Side-chain swaps in a minibinder against a Planktothricoides DUF3887 domain-containing protein

A binder at this site must cover exposed nonpolar side chains on the target's strands while accommodating the carboxylates and amides around them, which are costly to strip of water. The target is a DUF3887 domain-containing protein from Planktothricoides, and the binder has 86 residues. All structures and binding effects described here are computed, and none is measured.

Target sequence: MKTSISLCLFGSLVFGTAIPAYAQAYSDVAYPEILAQSQTSEAIAQELIRLMAEGDFETAATKYDAEQKVTAENLEAEWSKFIQQNGDFKQQVEIRENLGNAVVITCEFEKQTIDLIVVLNEANEVISLNLPEN

Starting binder sequence: QEELRRVRSFEEFRDFAMRRLGPDYSEEQIEEALEELRQSPRRQLFPPGFEALLSGGASDSSYYYYYYNLYYILLYILRRIARRRQ

Structure prediction before any mutation:
Amino acid sequence: MKTSISLCLFGSLVFGTAIPAYAQAYSDVAYPEILAQSQTSEAIAQELIRLMAEGDFETAATKYDAEQKVTAENLEAEWSKFIQQNGDFKQQVEIRENLGNAVVITCEFEKQTIDLIVVLNEANEVISLNLPEN
Amino acid sequence: QEELRRVRSFEEFRDFAMRRLGPDYSEEQIEEALEELRQSPRRQLFPPGFEALLSGGASDSSYYYYYYNLYYILLYILRRIARRRQ
């Protein structure tokens, strides 16, 4: 059986392939949470873009630092202008860079492919979603 | 960073960037990135207080958020310039 549960490390933690029967009393180590913490900024940036693209601006707004006072209405208005200019969102292509507190994600739109920059504070709350140029 | 919290102008931001990035990038690279940053009008989902910052009515936290974002945009531009192998 070659099916690997390792494909589920992004958010799930159950080991179906744990080998030693003698280790059953200590079946789990928190490896998946350690991996999630090491990738938290990237996951937050990808989820923000996904939420915006799905039109879930209420949930997207909750990811922002509360001091920014960003609303779903603000996000919808700005995203709609961006979509009007570039066409519908198609996919996230890759994480191009992780600059520590900023994640650069290459995204494909109908008219062109654009790098989006998500900037986070030290608590991994969103400060901004940036487009490098118009 | 506490230095960034005190920045109130683009000139002060440039001085901060030269101190912060000078060990890793040439002055020419940093100046080119700063010039690109300065000349590019941008559609940004920035904090809504951007206009107040430009008018001089902004709070201390609004200045910080603005230059914090600007620093990472600068770093993005700068890394692009560095990859082109001037």

Each candidate is built from and compared with the reference, the best design up to that point. Target residues are identified as such, and all others belong to the binder.

The first candidate has tyrosine in place of Arg42 and proline in place of Gln44, and predicted affinity increases. Arg42 lies in a loop and rests only against target Pro132. The tyrosine also covers target Asp115, Ile117 and Asn130 and hydrogen-bonds to the Asp115 backbone, while nearby Pro41 gains a backbone hydrogen bond to target Glu133. Pro44 makes no lasting contact but may stiffen the loop, so the credit cannot be assigned. Both swaps enter the reference.

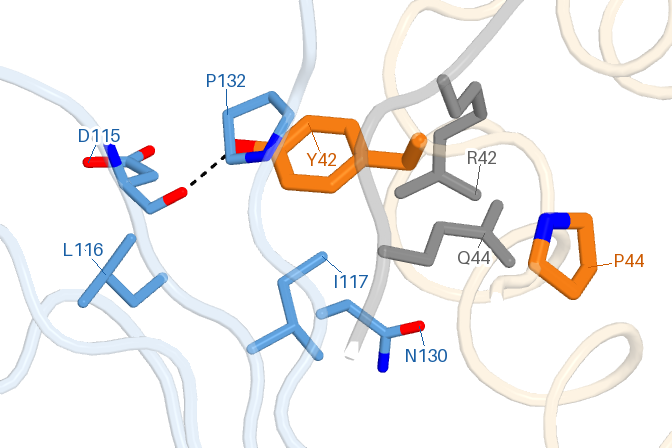
Tyrosine in place of Arg42 and proline in place of Gln44 near target Asp115, Ile117 and Pro132, with old side chains gray, new ones orange and target residues blue. Throughout, dashed lines are the polar contacts of just the one model drawn; the text goes by what most predictions agree on, which may be fewer bonds.

Glutamate in place of Tyr42, with histidine in place of Tyr68, is predicted to impair binding. Glu42 loses hold of the target, perhaps because a carboxylate is ill suited to the vicinity of target Asp115. In the fifth helix, His68 keeps a hydrogen bond to the backbone of target Leu120 but no longer reaches target Asn101 or Val119. Either loss could matter, and the reference stands.

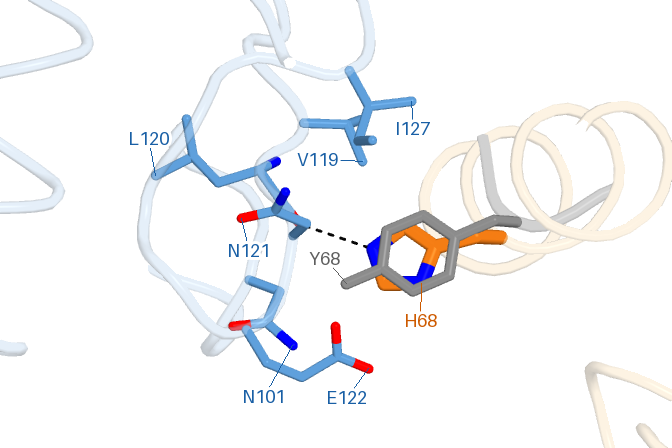
Histidine in place of Tyr68, with target Asn101, Val119 and Leu120.

With phenylalanine in place of Pro41 and threonine in place of Tyr72, predicted affinity decreases sharply. Phe41 retains the backbone bond to target Glu133 but leaves target Pro132. Thr72 still hydrogen-bonds to target Asn101, yet is too short to lie against target Ala102 as the ring does. The binder also shifts on the target, and neither swap is kept.

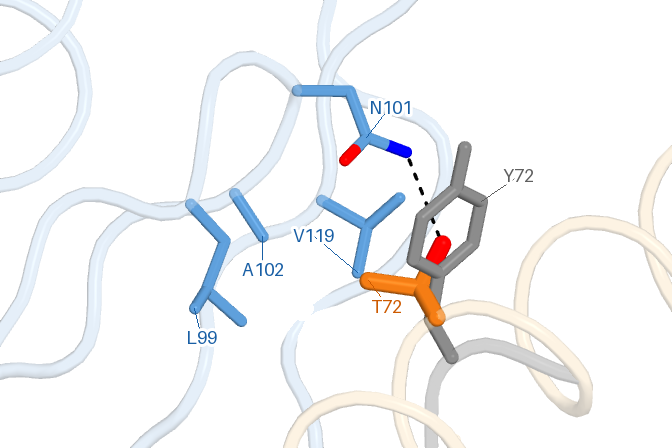
Threonine in place of Tyr72, with target Asn101, Ala102 and Val119.

A candidate with methionine in place of Ile73 and asparagine in place of Tyr76 is strongly disfavored by the calculation. No reliable bound arrangement emerges, so its contacts cannot be read. In the reference, Ile73 touches target Asn130, and Tyr76 covers target Val104 and Ile117 while hydrogen-bonding to target Asp115. A small amide plausibly suits that nonpolar patch poorly, although the methionine may also contribute.

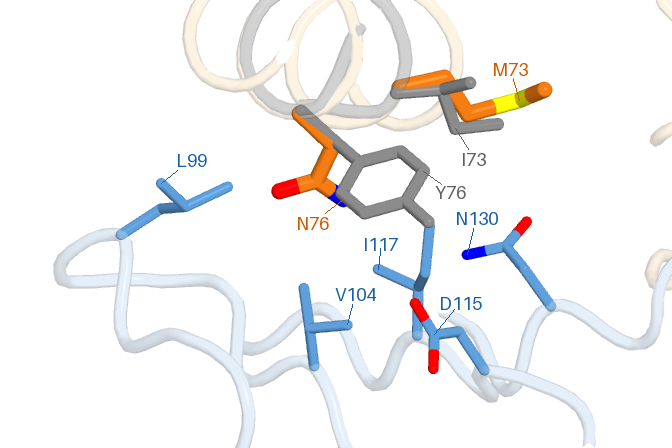
Methionine in place of Ile73 and asparagine in place of Tyr76, laid onto the reference pose beside target Val104, Ile117 and Asn130.

Histidine in place of Asn69 and tyrosine in place of Ile73 are predicted to impair binding severely. His69 hydrogen-bonds to target Ser128 instead of Asn130, and Tyr73 meets target Ile117 instead of Asn130. Pro41 and Tyr42 both lose target Pro132, which suggests that the added bulk crowds the loop. The reference is unchanged.

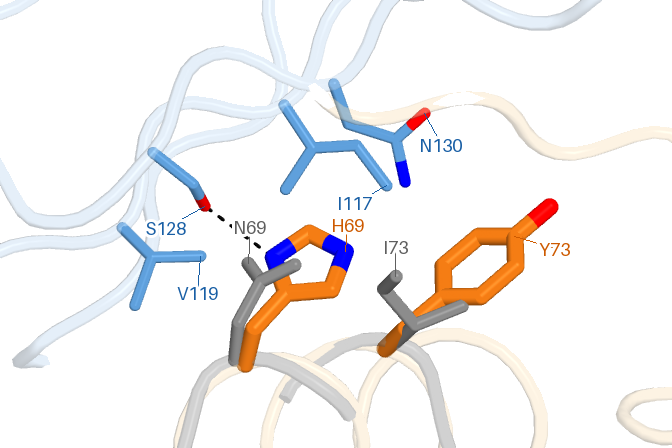
Histidine in place of Asn69 and tyrosine in place of Ile73, with target Ile117, Ser128 and Asn130.

The next candidate carries proline in place of Gly49, leucine in place of Tyr65 and serine in place of Tyr68, and predicted affinity decreases. Position 49 has no stable contact either way. Leu65 stays against target Gln68 and Ile127 but cannot hydrogen-bond to target Asp65. Ser68 gives up all the tyrosine's contacts, including target Val119 and Leu120, and the binder moves. The missing ring at 68 is a plausible cause, though not an isolated one, and the swaps are dropped.

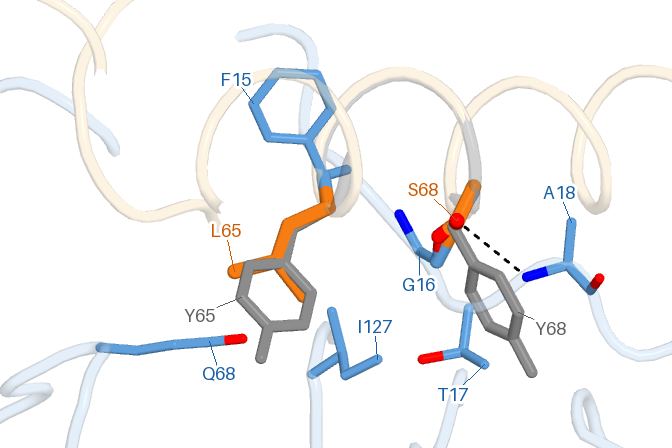
Leucine in place of Tyr65 and serine in place of Tyr68, with the old binder laid onto the new pose near target Gln68 and Ile127.

Asparagine in place of Pro48, glycine in place of Ser61 and phenylalanine in place of Tyr72 leave predicted affinity essentially unchanged. Positions 48 and 61 at most graze the target. Phe72 lacks the hydrogen bond to target Asn101 but lies against target Leu99, Asn101, Ala102 and Val119, implying that the ring matters more than its hydroxyl. The reference remains.

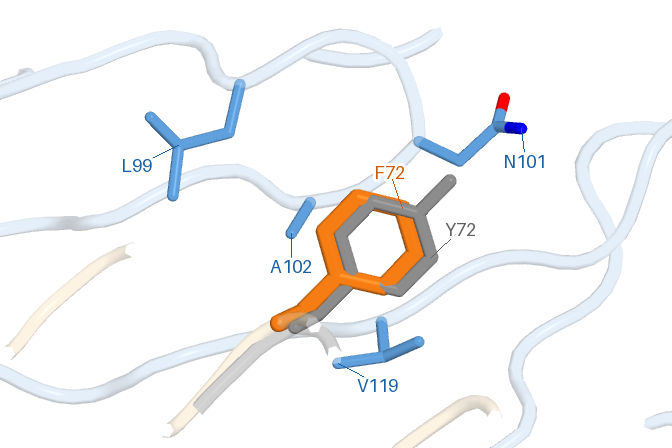
Phenylalanine in place of Tyr72, with target Leu99, Asn101, Ala102 and Val119.

For alanine in place of Pro48 and histidine in place of Tyr65, the calculation shows no clear preference. Position 48 stays clear of the target. His65, another polar ring, preserves the hydrogen bond to target Asp65 and the contact with target Gln68 and Ile127. Neither swap is adopted.

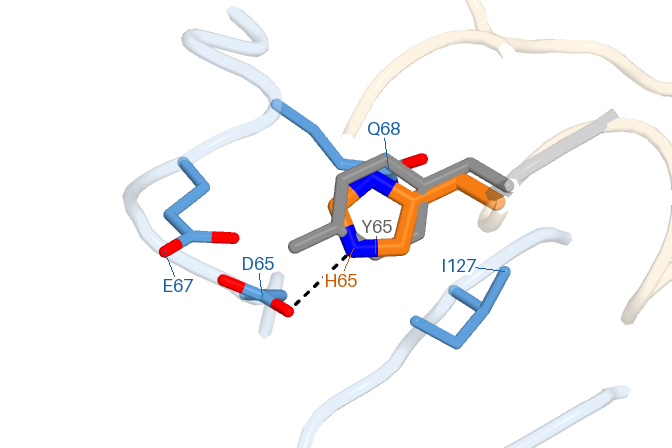
Histidine in place of Tyr65, with target Asp65, Gln68 and Ile127.

Methionine in place of Leu45, combined with phenylalanine in place of Tyr72, has little effect on predicted binding. Leu45 only brushes the target, whereas the longer methionine reaches target Met52, Leu75, Glu78, Leu129 and Leu131. Phe72 again keeps the ring contacts. The added packing brings no evident gain, and the reference holds.

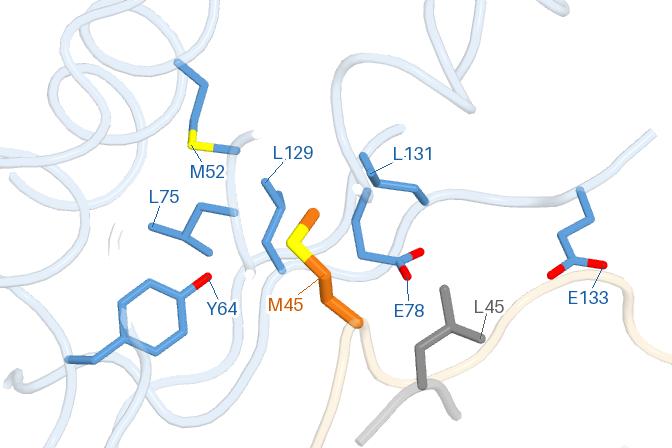
Methionine in place of Leu45, with target Met52, Leu75, Leu129 and Leu131.

With alanine in place of Pro48, leucine in place of Tyr76 and histidine in place of Arg79, predicted affinity stays about level. Ala48 again makes no stable contact. Leu76 forfeits the hydrogen bond to target Asp115 but keeps target Val104 and Ile117 covered and adds target Leu99 and Ala102. His79 loses the salt bridge to target Glu97. Nonpolar coverage may compensate for the lost polar bonds, but the candidate is not retained.

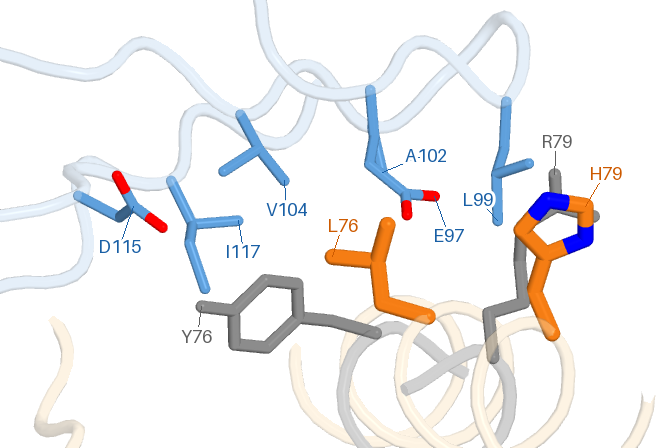
Leucine in place of Tyr76 and histidine in place of Arg79, with target Glu97, Leu99, Val104 and Ile117.

Phenylalanine in place of Arg79 and histidine in place of Arg83 are disfavored by the calculation. Both arginines form salt bridges with target Glu97. Phe79 merely rests against it, and His83 makes no lasting contact. Since the preceding candidate tolerates the loss of Arg79, this carboxylate seems to need at least one cationic partner. The arginines stay.

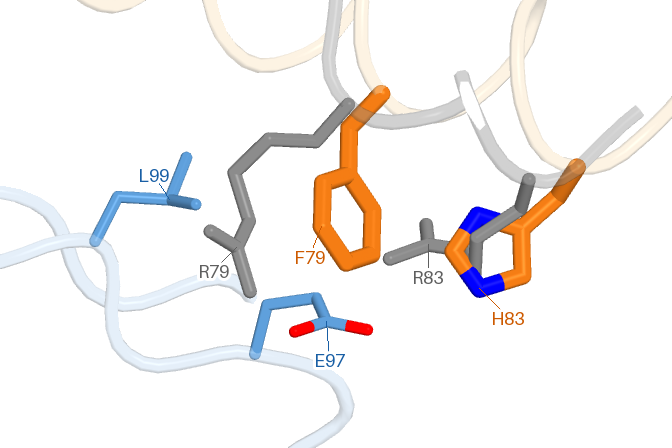
Phenylalanine in place of Arg79 and histidine in place of Arg83, with target Glu97 and Leu99.

Serine in place of Arg5, lysine in place of Arg43 and tyrosine in place of Ser61 are predicted to improve binding. Position 5 is off the interface. Lys43 forms a salt bridge with target Glu133 that the arginine does not. Whereas Ser61 scarcely reaches target Glu67, Tyr61 lies along target Asp65, Glu67 and Gln68 and hydrogen-bonds to Asp65 and Gln68, while Tyr65 gives up its bond to Asp65. Either newly engaged position could account for the gain, and all three swaps join the reference.

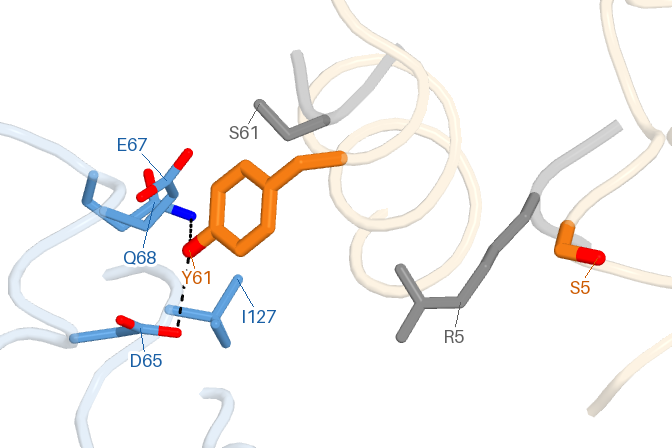
Tyrosine in place of Ser61 and serine in place of Arg5, with target Asp65, Glu67 and Gln68.

Serine in place of Gln1 and valine in place of Ile73 make no appreciable difference to predicted affinity. The terminal residue has no stable contact, and Val73 nearly loses touch with target Asn130. That contact therefore seems to contribute little, and the reference is retained.

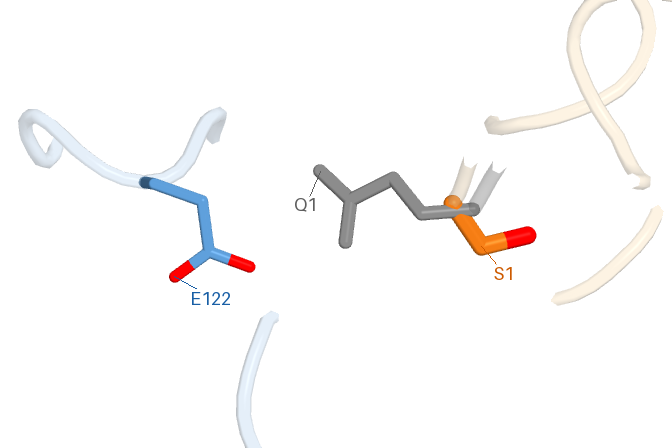
Serine in place of Gln1, with target Glu122.

When the binder has isoleucine in place of Pro41 and leucine in place of Tyr61, predicted affinity decreases. Ile41, like Phe41 earlier, keeps the backbone bond to target Glu133 but loses target Pro132. Leu61 touches only target Glu67 and has no hydroxyl for this polar patch. Tyr65 recovers its bond to target Asp65, evidently without making up the loss, and both swaps are discarded.

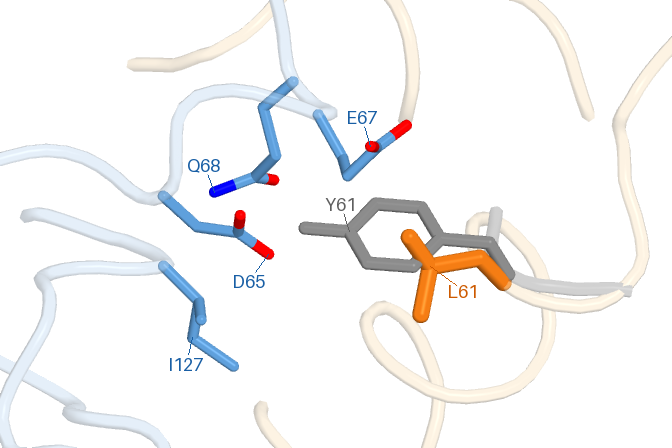
Leucine in place of Tyr61, with target Asp65, Glu67 and Gln68.

Threonine in place of Ser9, together with phenylalanine in place of Tyr68, is about neutral in the calculation. Position 9 does not engage the target. Phe68 loses the hydrogen bonds to target Asn101 and Leu120 but rests on target Asn101 and Val119. Because His68 and Ser68 both lose Val119, covering it may be the main role here. The reference keeps its tyrosine.

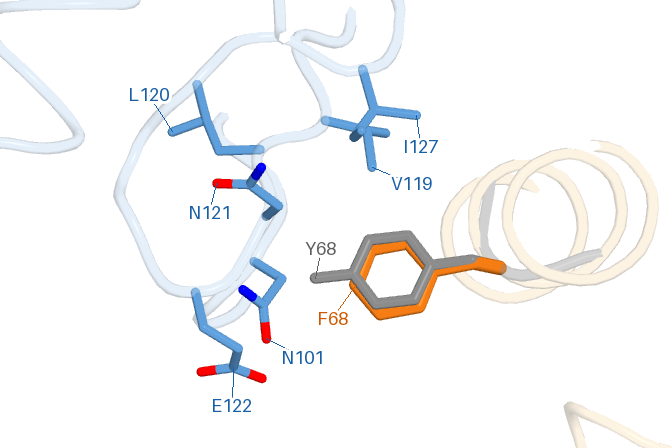
Phenylalanine in place of Tyr68, with target Asn101, Val119 and Leu120.

Valine in place of Leu53 and threonine in place of Ser59 are favored by the calculation. Neither position contacts the target steadily before or after, so direct contacts do not explain the result. Elsewhere, Phe46 gains target Val70 and Pro47 gains target Tyr64 and Gln68, while Tyr61 loses its hydrogen bond to target Gln68. The swaps may reseat the loop indirectly, and both pass into the reference.

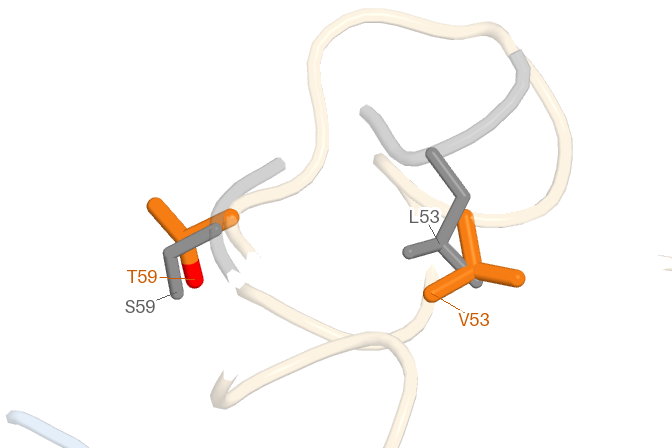
Valine in place of Leu53 and threonine in place of Ser59, with no target residue close enough to be drawn.

With phenylalanine in place of Tyr25 and methionine in place of Tyr42, predicted affinity decreases. Position 25 is off the interface. Met42 still covers target Ile117, Asn130 and Pro132 but lacks the hydrogen bond to the backbone of target Asp115. Leu45 gains contacts, while Pro41 leaves target Pro132 and Phe46 leaves target Val70 and Leu75. Tyrosine may anchor this loop better, although an effect of Phe25 is not excluded.

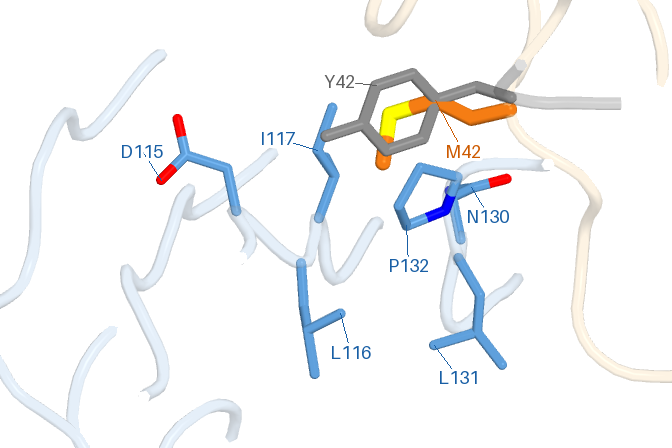
Methionine in place of Tyr42, with target Asp115, Ile117, Asn130 and Pro132.

The best design is thus the reference carrying Ser5, Tyr42, Lys43, Pro44, Val53, Thr59 and Tyr61. Its interface is modelled with confidence, and its predicted affinity is much higher than that of the starting binder.

Final binder sequence: QEELSRVRSFEEFRDFAMRRLGPDYSEEQIEEALEELRQSPYKPLFPPGFEAVLSGGATDYSYYYYYYNLYYILLYILRRIARRRQ

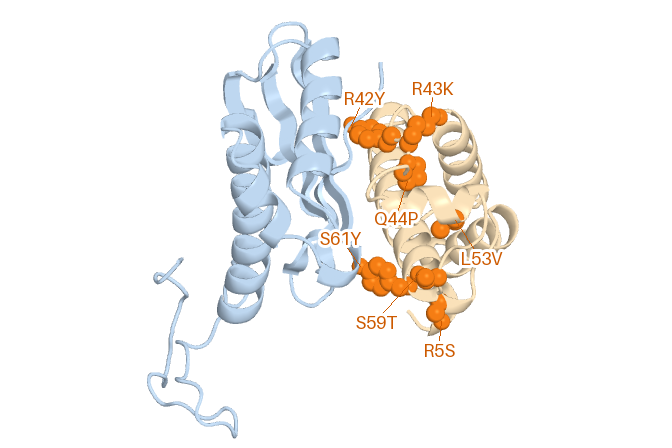
The final complex, with the target pale blue, the binder pale orange and side chains that differ from the start as orange spheres.

The predictions favor a helix that covers the target's strands with large hydrophobic side chains: six-membered rings at 68 and 72 over target Val119, with hydroxyls optional, and tyrosine or leucine at 76 over target Val104 and Ile117. At the polar margins, they favor tyrosine at 61 and tyrosine or histidine at 65 near target Asp65 and Gln68, and arginine at 83, with or without Arg79, for target Glu97. In the loop, the favored designs have Pro41 against target Pro132, Tyr42 bonded to the backbone of target Asp115, and Lys43 beside target Glu133. Features to avoid, all inferred from combined swaps, are small polar residues at 68, 72 or 76, added bulk at 69 and 73, replacement of Pro41 or Tyr42, and removal of both arginines facing target Glu97.